Mutations in a nanobody designed against a Clostridium RusA family endodeoxyribonuclease

The starting design was a 120-residue nanobody (VHH) that sat with CDR2 and CDR3 against a helix and the C-terminal strand of its target, a RusA family crossover junction endodeoxyribonuclease from Clostridium. All structures and mutational effects were computed, and none was measured experimentally.

Target sequence: MLQGARWKIPRRLYKALIVAYYKIPKSYSKKRVQAIRDGLEKPIKKPDADNIAKIILDSLNGIAYKDDSQIIELSVIKRYTEENERVEFELI

Starting nanobody: QLQLVESGGGLVQPGGSLRLSCEASGFTSSNYAMGWYRQAPGKQRELVAYISSGGNTNYADSVKGRFTISRDNAKNTVYLQMNSLRPEDTAIYYCAKFVFYLSGSRYTYWGKGTPVTVSS

Predicted structure:
Amino acid sequence: MLQGARWKIPRRLYKALIVAYYKIPKSYSKKRVQAIRDGLEKPIKKPDADNIAKIILDSLNGIAYKDDSQIIELSVIKRYTEENERVEFELI
Amino acid sequence: QLQLVESGGGLVQPGGSLRLSCEASGFTSSNYAMGWYRQAPGKQRELVAYISSGGNTNYADSVKGRFTISRDNAKNTVYLQMNSLRPEDTAIYYCAKFVFYLSGSRYTYWGKGTPVTVSS
Repeated sequence: MLQGARWKIPRRLYKALIVAYYKIPKSYSKKRVQAIRDGLEKPIKKPDADNIAKIILDSLNGIAYKDDSQIIELSVIKRYTEENERVEFELI
Repeated sequence: QLQLVESGGGLVQPGGSLRLSCEASGFTSSNYAMGWYRQAPGKQRELVAYISSGGNTNYADSVKGRFTISRDNAKNTVYLQMNSLRPEDTAIYYCAKFVFYLSGSRYTYWGKGTPVTVSS
């Protein structure tokens, strides 16, 4: 019976957090910009959250981890920024 | 101006130790994933060590257990502690800043490099 329990212990497992920061277009009205600052409007424009996650996680194979199959929980958040557009990535 | 300045390289005997430093200016390094790459003569540049903004680390198999990446946020500096050095560790070592774009591109910014020679 115990021989059937000889599965491999997996490598270290991670939770990943990705925050994608989208620049507020200059064409937006002051009212719309204020709604964004108040947290009432979130980015709905491309790239989509799932595309961002796939590309970022694939690009970090052999860098942040050996294989992105080690990530067992993923959070992707889209936010506006008044600063530089960027993606922030973290492992937990 | 955004700069990465590596230092601490030199000549060392096999089995010796060196500590490389990468001082960042023009940006806050703790907000970015950082790393060390190396390039030996006639070879491609290869990842040595990675540290996330939150402090999670990863290493090339060839250096695991011998090298340690760390940082001192107060000095805006990233370190590579290299122990048990071998002749095959001879290379120019480059500090790296990882930047992720919404396009999905990952771009790596390099310093000028610091040479390390391990020879008897």

Numbering is sequential along each chain, and residues belong to the nanobody unless assigned to the target. In CDR2, Ser52, Ser53, Gly54 and Asn56 hydrogen-bonded to target Glu90, while Tyr50 and framework Leu47 rested against target Ile63. In CDR3, Phe100 lay between the target's helix (Ile56, Leu60) and strand (Val87, Phe89), and Leu102 reached target Tyr22 and Pro47. Each variant was compared with the baseline, the best design at that point.

1. Ser52Asn + Ser53Phe weakened predicted binding. Both serines had hydrogen-bonded to target Glu90, which a phenylalanine side chain cannot do. That loss may have contributed, but the variant could not be placed reliably on the target, so its contacts were unknown.

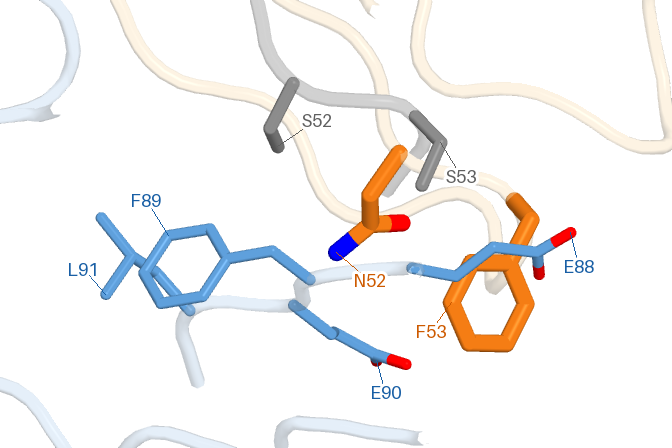
Ser53Phe and Ser52Asn near target Glu88 to Leu91, with old side chains in gray, new ones in orange and target residues in blue. These views use one predicted model apiece and draw its polar contacts as dashes; only those that persist from model to model count as bonds in the text.

2. Tyr32Asn + Ser53Phe + Tyr101Gly + Ser103Asp made predicted binding much stronger and became the baseline. Position 53 exchanged its hydrogen bond to target Glu90 for nonpolar contact with target Leu60, Ala64, Phe89 and Leu91, while the other new residues only grazed the surface. The nanobody shifted, releasing the Leu47 and Tyr50 contacts and letting Asn31 bond to target Glu90 and Leu91. Covering a hydrophobic patch plausibly helped, although variant 1 suggested that Phe53 depended on its context.

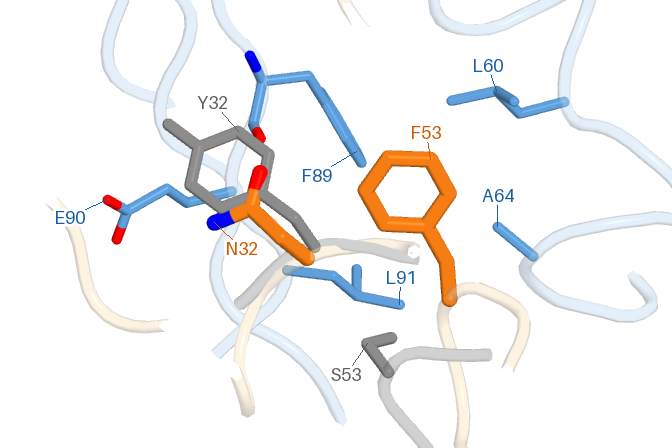
Ser53Phe and Tyr32Asn with target Leu60, Ala64, Phe89 and Leu91, the old binder superposed on the new pose.

3. Phe53Ile + Gly101Ser + Leu102Val + Arg106Lys gave a far poorer predicted binder, with no dependable binding mode. Phe53 had covered the hydrophobic patch, Leu102 had met target Tyr22, Pro47 and Glu85, and Arg106 had bonded to the backbone of target Ser59. Their replacements were chemically similar but shorter, and perhaps lacked the necessary reach.

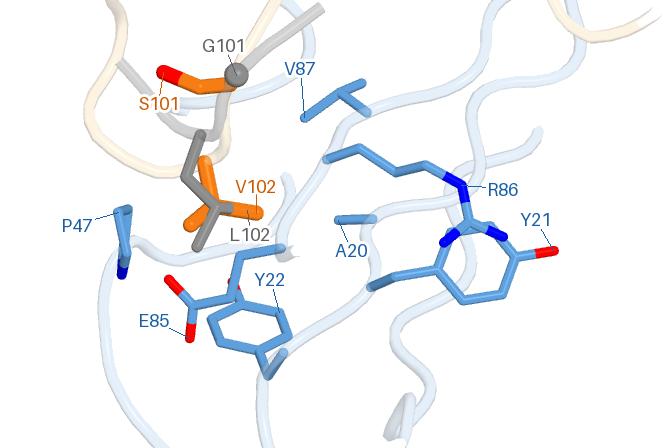
Leu102Val and Gly101Ser beside target Tyr22, Pro47, Glu85 and Val87.

4. With Asn31Trp + Ser52Tyr + Phe100Tyr + Leu102Trp, the modelled interface deteriorated sharply. Trp102 touched more of the target than leucine had, including Ala20 and Ile52, and Tyr52 leaned on target Ile63. However, position 31 lost its hydrogen bonds, and Phe53 left target Leu60, Ala64 and Phe89 as the nanobody moved. The added bulk may have pushed it off that patch.

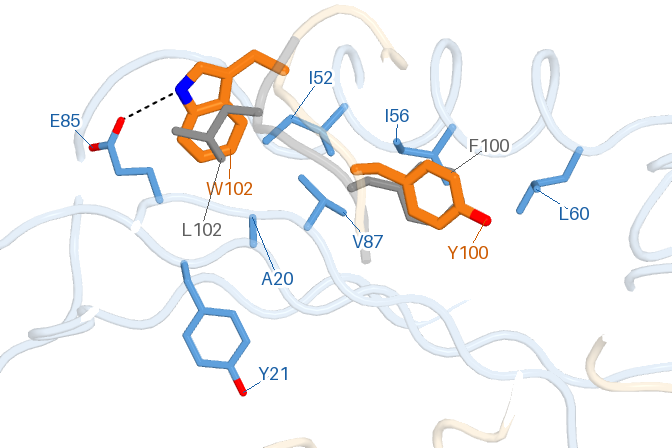
Leu102Trp and Phe100Tyr among target Ala20, Ile52, Ile56, Leu60 and Glu85.

5. Ser52Asn + Arg106Leu was expected to enhance affinity, and both mutations were carried forward. Asn52 hydrogen-bonded to the backbone of target Ile63, a residue the shorter serine had only brushed. Leu106 gave up arginine's bond to target Ser59 and found no lasting partner. Elsewhere, Asn31 lost its bonds, while Leu2 gained contact with target Glu83 and Arg86, and Phe27 with target Glu88. The new amide bond was a plausible contributor, but neither mutation was tested alone.

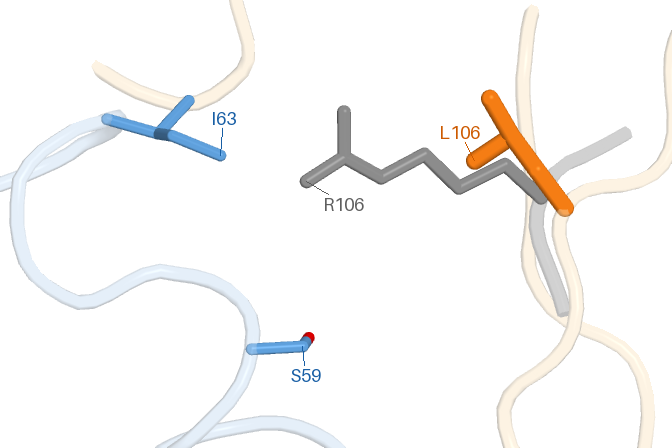
Arg106Leu with target Ser59 and Ile63.

6. Phe53Asp + Gly101Phe greatly weakened predicted binding and left the nanobody's placement uncertain. Phe53 had rested on target Leu60 and Phe89, a nonpolar surface where a carboxylate would be costly to bury. A ring in place of Gly101 may also have crowded target Arg86 and Val87.

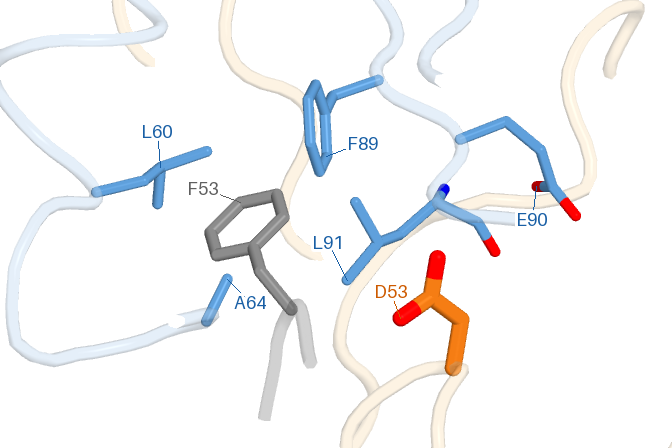
Phe53Asp overlaid on the baseline pose, with target Leu60, Ala64, Phe89 and Leu91.

7. Asn32Tyr + Asn52Ser + Phe53Ser + Asp103Ser restored four starting residues and produced a much poorer predicted binder. Ser52 bonded to target Glu90 instead of Ile63, and position 53 lost its hydrophobic contacts. Leu47 and Tyr50 returned to target Ile63, while the recently gained Leu2 and Phe27 contacts disappeared. Together, these positions appeared to influence which orientation the nanobody adopted.

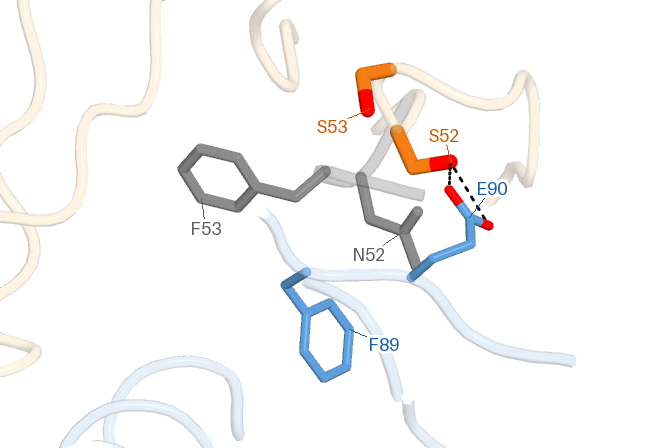
Phe53Ser and Asn52Ser near target Phe89 and Glu90, the old binder superposed on the new pose.

8. Thr28His + Gly54Phe + Gly101Tyr + Tyr107Leu was expected to reduce affinity substantially, and no trustworthy complex emerged. Thr28 had hydrogen-bonded to target Tyr21 and, through its backbone, to target Glu88. Histidine may not have matched that geometry, and replacing two glycines at the edge of the interface with rings could have strained the loops.

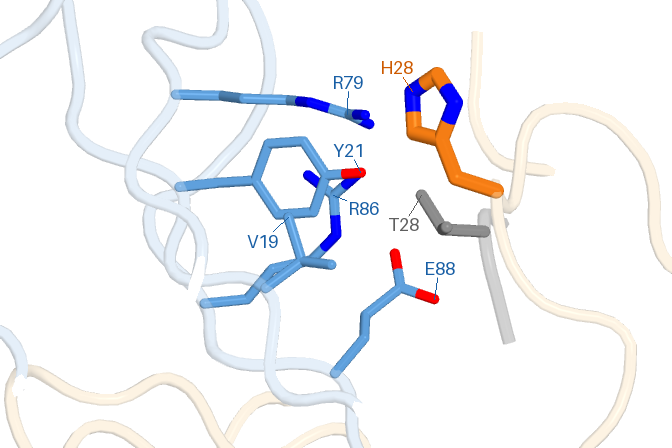
Thr28His overlaid on the baseline pose, with target Val19, Tyr21, Arg79 and Glu88.

9. For Thr28Ile + Gly101Pro, predicted binding was far weaker, and the binding geometry was unresolved. Isoleucine kept threonine's branching but had no hydroxyl to offer target Tyr21. Proline would also restrict the chain next to Phe100, possibly disturbing that residue's backbone bond with target Val87.

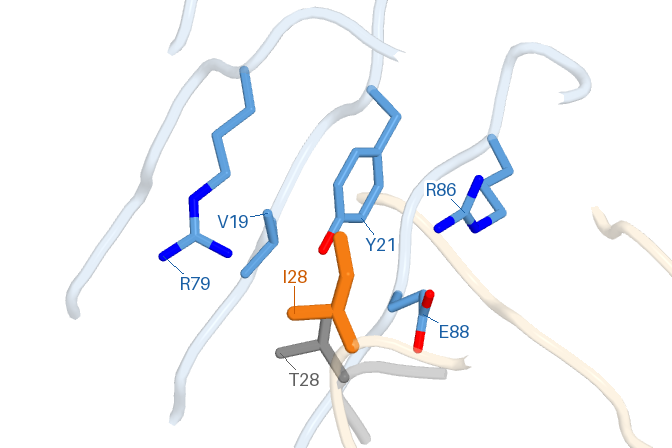
Thr28Ile placed in the baseline pose beside target Tyr21, Arg86 and Glu88.

10. Ser30Asn + Asn52Leu caused a large deterioration of the modelled interface. Ser30 had hydrogen-bonded to target Glu90, and Asn52 to the backbone of target Ile63. A leucine side chain could not supply the latter bond, and asparagine may have been too long at position 30, though no reliable structure was available to confirm this.

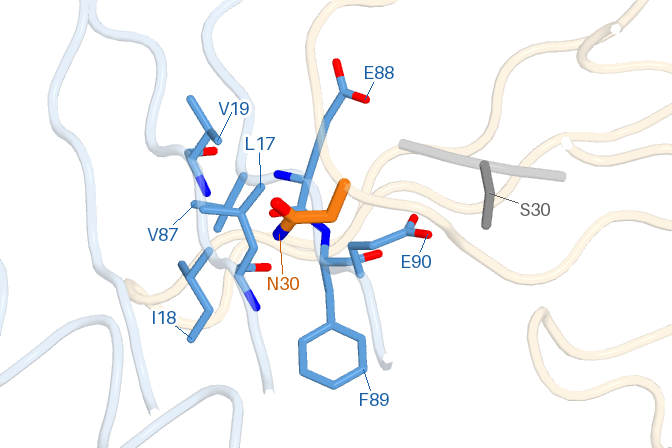
Ser30Asn overlaid on the baseline pose, with target Leu17 to Val19 and Val87 to Glu90.

11. Leu106Ser + Tyr107Glu yielded a far poorer predicted binder that had no well-defined position on the target. The contacts did not explain this, since Leu106 had no persistent partner and Tyr107 only skimmed target Asn84. An altered CDR3 shape or repulsion from the target's acidic Glu83 and Glu85 remained conjectures.

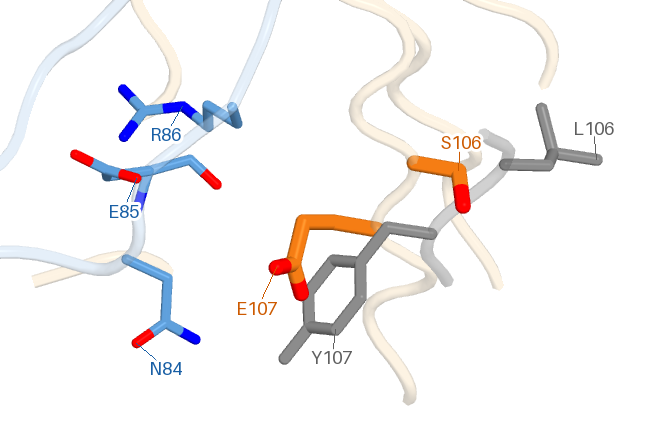
Leu106Ser and Tyr107Glu placed in the baseline pose near target Asn84, Glu85 and Arg86.

12. After Gly101Asn + Gly104Ala, predicted binding was much weaker, and the complex could not be modelled with confidence. Both glycines had made only light contact, Gly101 with the target's strand and Gly104 with its helix at Ile55 and Ile56. CDR3 may have needed glycine's small size or backbone freedom at one or both sites.

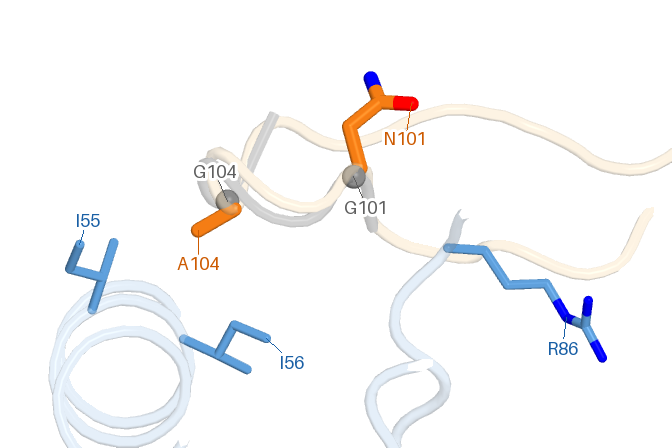
Gly104Ala and Gly101Asn with target Ile55, Ile56 and Arg86.

13. Phe27Tyr + Asn52Arg + Asn56Asp + Leu102Phe was expected to reduce affinity greatly. Arg52 preserved the bond to target Ile63, and Phe102 added contacts with target Tyr21, Ile52 and Val87. The nanobody shifted, however, separating Thr28 from target Tyr21 and Leu2 from target Glu83. As in variant 4, an aromatic residue at position 102 accompanied both wider local contact and a displaced binder.

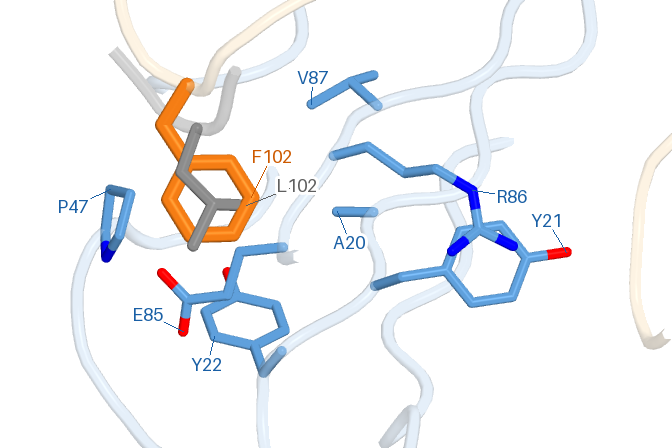
Leu102Phe among target Tyr21, Tyr22, Pro47, Glu85 and Val87.

14. With Phe27Asn + Ser29Val + Phe100Asp + Tyr109Asn, the modelled interface deteriorated severely, leaving no credible bound arrangement. Phe100 had lain against target Ile56 and Leu60, where a negative charge was probably unfavorable. The variant also removed the Phe27 ring and Ser29 hydroxyl beside target Glu88, so several causes were possible.

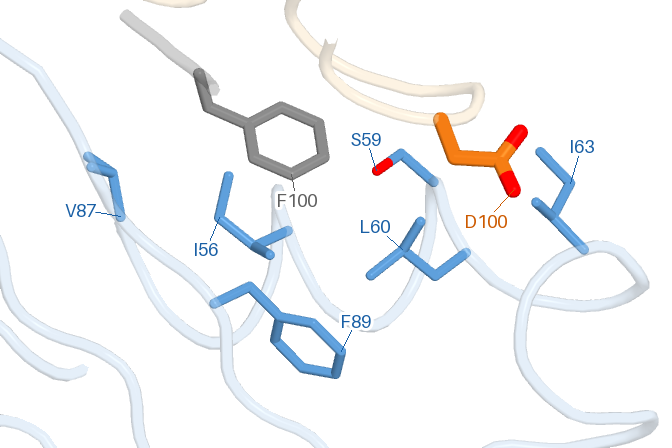
Phe100Asp overlaid on the baseline pose, with target Ile56, Leu60, Val87 and Phe89.

15. Ser29Tyr + Phe100Tyr was a poorer predicted binder. Tyr29 spread across target Leu17, Val19 and Glu88 to Glu90 and bonded to target Arg79, but Thr28 lost its bond to target Tyr21, and Ser30 its bonds to target Glu90. Tyr100 retained the backbone pairing while exchanging target Leu60 for Ser59. The broader packing apparently did not repay these losses.

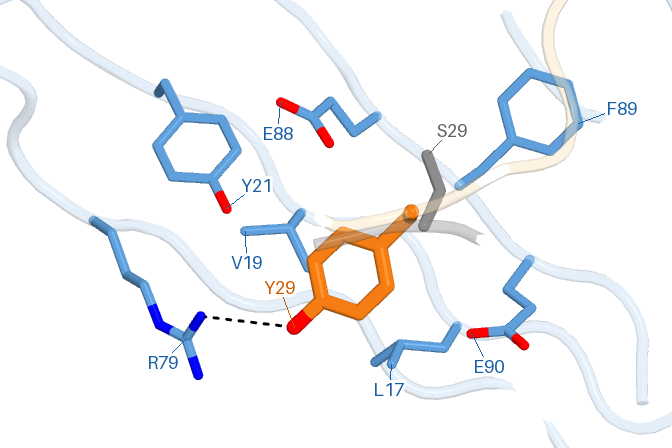
Ser29Tyr with target Leu17, Val19, Arg79, Glu88 and Glu90.

16. Phe27His + Thr28Glu + Ser30His + Gly54Tyr made predicted binding far weaker. CDR1 gave up its bonds along the strand: Glu28 bonded to target Asn84 instead of Tyr21 and Glu88, His30 left target Glu90, and His27 had no stable contact. Tyr54 met target Glu90, and Leu47 and Tyr50 returned to target Ile63. Small hydroxyl residues probably suited this acidic stretch better than larger or negatively charged ones.

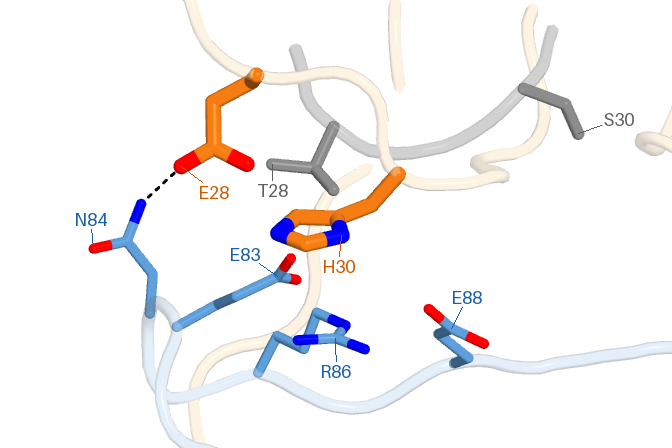
Thr28Glu and Ser30His with target Glu83, Asn84, Arg86 and Glu88, the old binder superposed on the new pose.

17. Thr28Met + Phe100Val was expected to cause a large drop in affinity, and its contacts could not be assigned reliably. Methionine lacked a hydroxyl for target Tyr21. Valine, although hydrophobic, may have been too short to span target Ile56 and Leu60 as phenylalanine had.

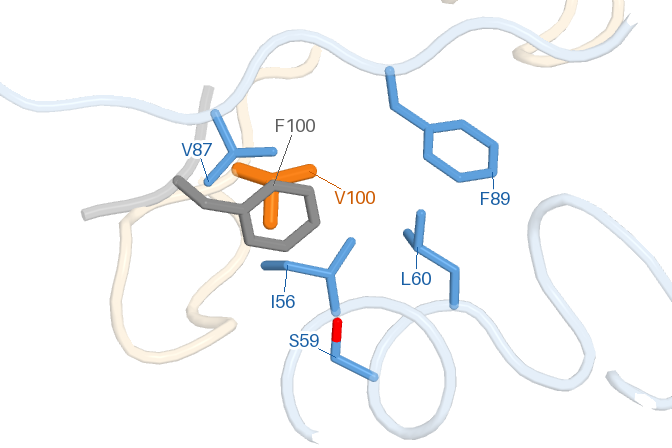
Phe100Val with target Ile56, Leu60, Val87 and Phe89.

18. Ser29Asn + Val99Met + Phe100Trp + Tyr107Asn gave a much poorer predicted binder. Asn29 still bonded to target Glu88, Met99 stayed against target Arg86, and Trp100 kept phenylalanine's contacts while adding packing with target Val87 and Phe89. Position 107 lost only a marginal contact with target Asn84. These changes did not account for the size of the decline.

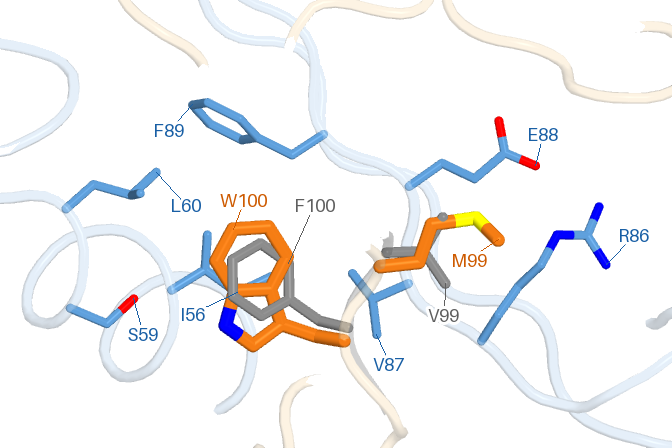
Phe100Trp and Val99Met with target Ile56, Leu60, Arg86, Val87 and Phe89.

The best design overall was variant 5, which carried Tyr32Asn + Ser52Asn + Ser53Phe + Tyr101Gly + Ser103Asp + Arg106Leu. Its predicted binding was much stronger than that of the starting design, and its interface was modelled with moderate confidence.

Final nanobody: QLQLVESGGGLVQPGGSLRLSCEASGFTSSNNAMGWYRQAPGKQRELVAYINFGGNTNYADSVKGRFTISRDNAKNTVYLQMNSLRPEDTAIYYCAKFVFGLDGSLYTYWGKGTPVTVSS

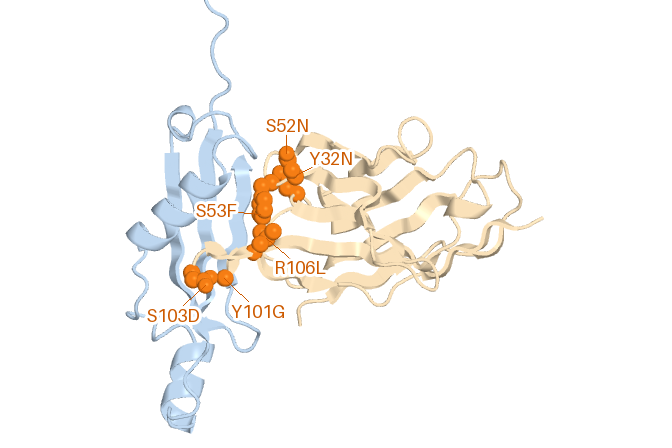
The final complex, with the target in pale blue, the nanobody in pale orange and side chains that differ from the start as orange spheres.

Because mutations always came in groups, preferences at single positions remained inferences. The predictions favored a hydrophobic center, with Phe53 on target Leu60 and Phe89, Phe100 on target Ile56 and Leu60, and the medium-sized Leu102 beside target Tyr22 and Pro47. Around it they favored hydrogen bonds from the small hydroxyl residues Thr28, Ser29 and Ser30 to target Tyr21, Glu88 and Glu90, from Asn52 to the backbone of target Ile63, and between the backbones of Phe100 and target Val87. Leu2, Phe27 and Val99 added packing around target Arg86 and Glu88, and glycine was preferred at positions 101 and 104. The predictions disfavored acidic or smaller residues at 53 and 100, larger side chains at 100 and 102, and bulky replacements in CDR1, even when these touched more of the target.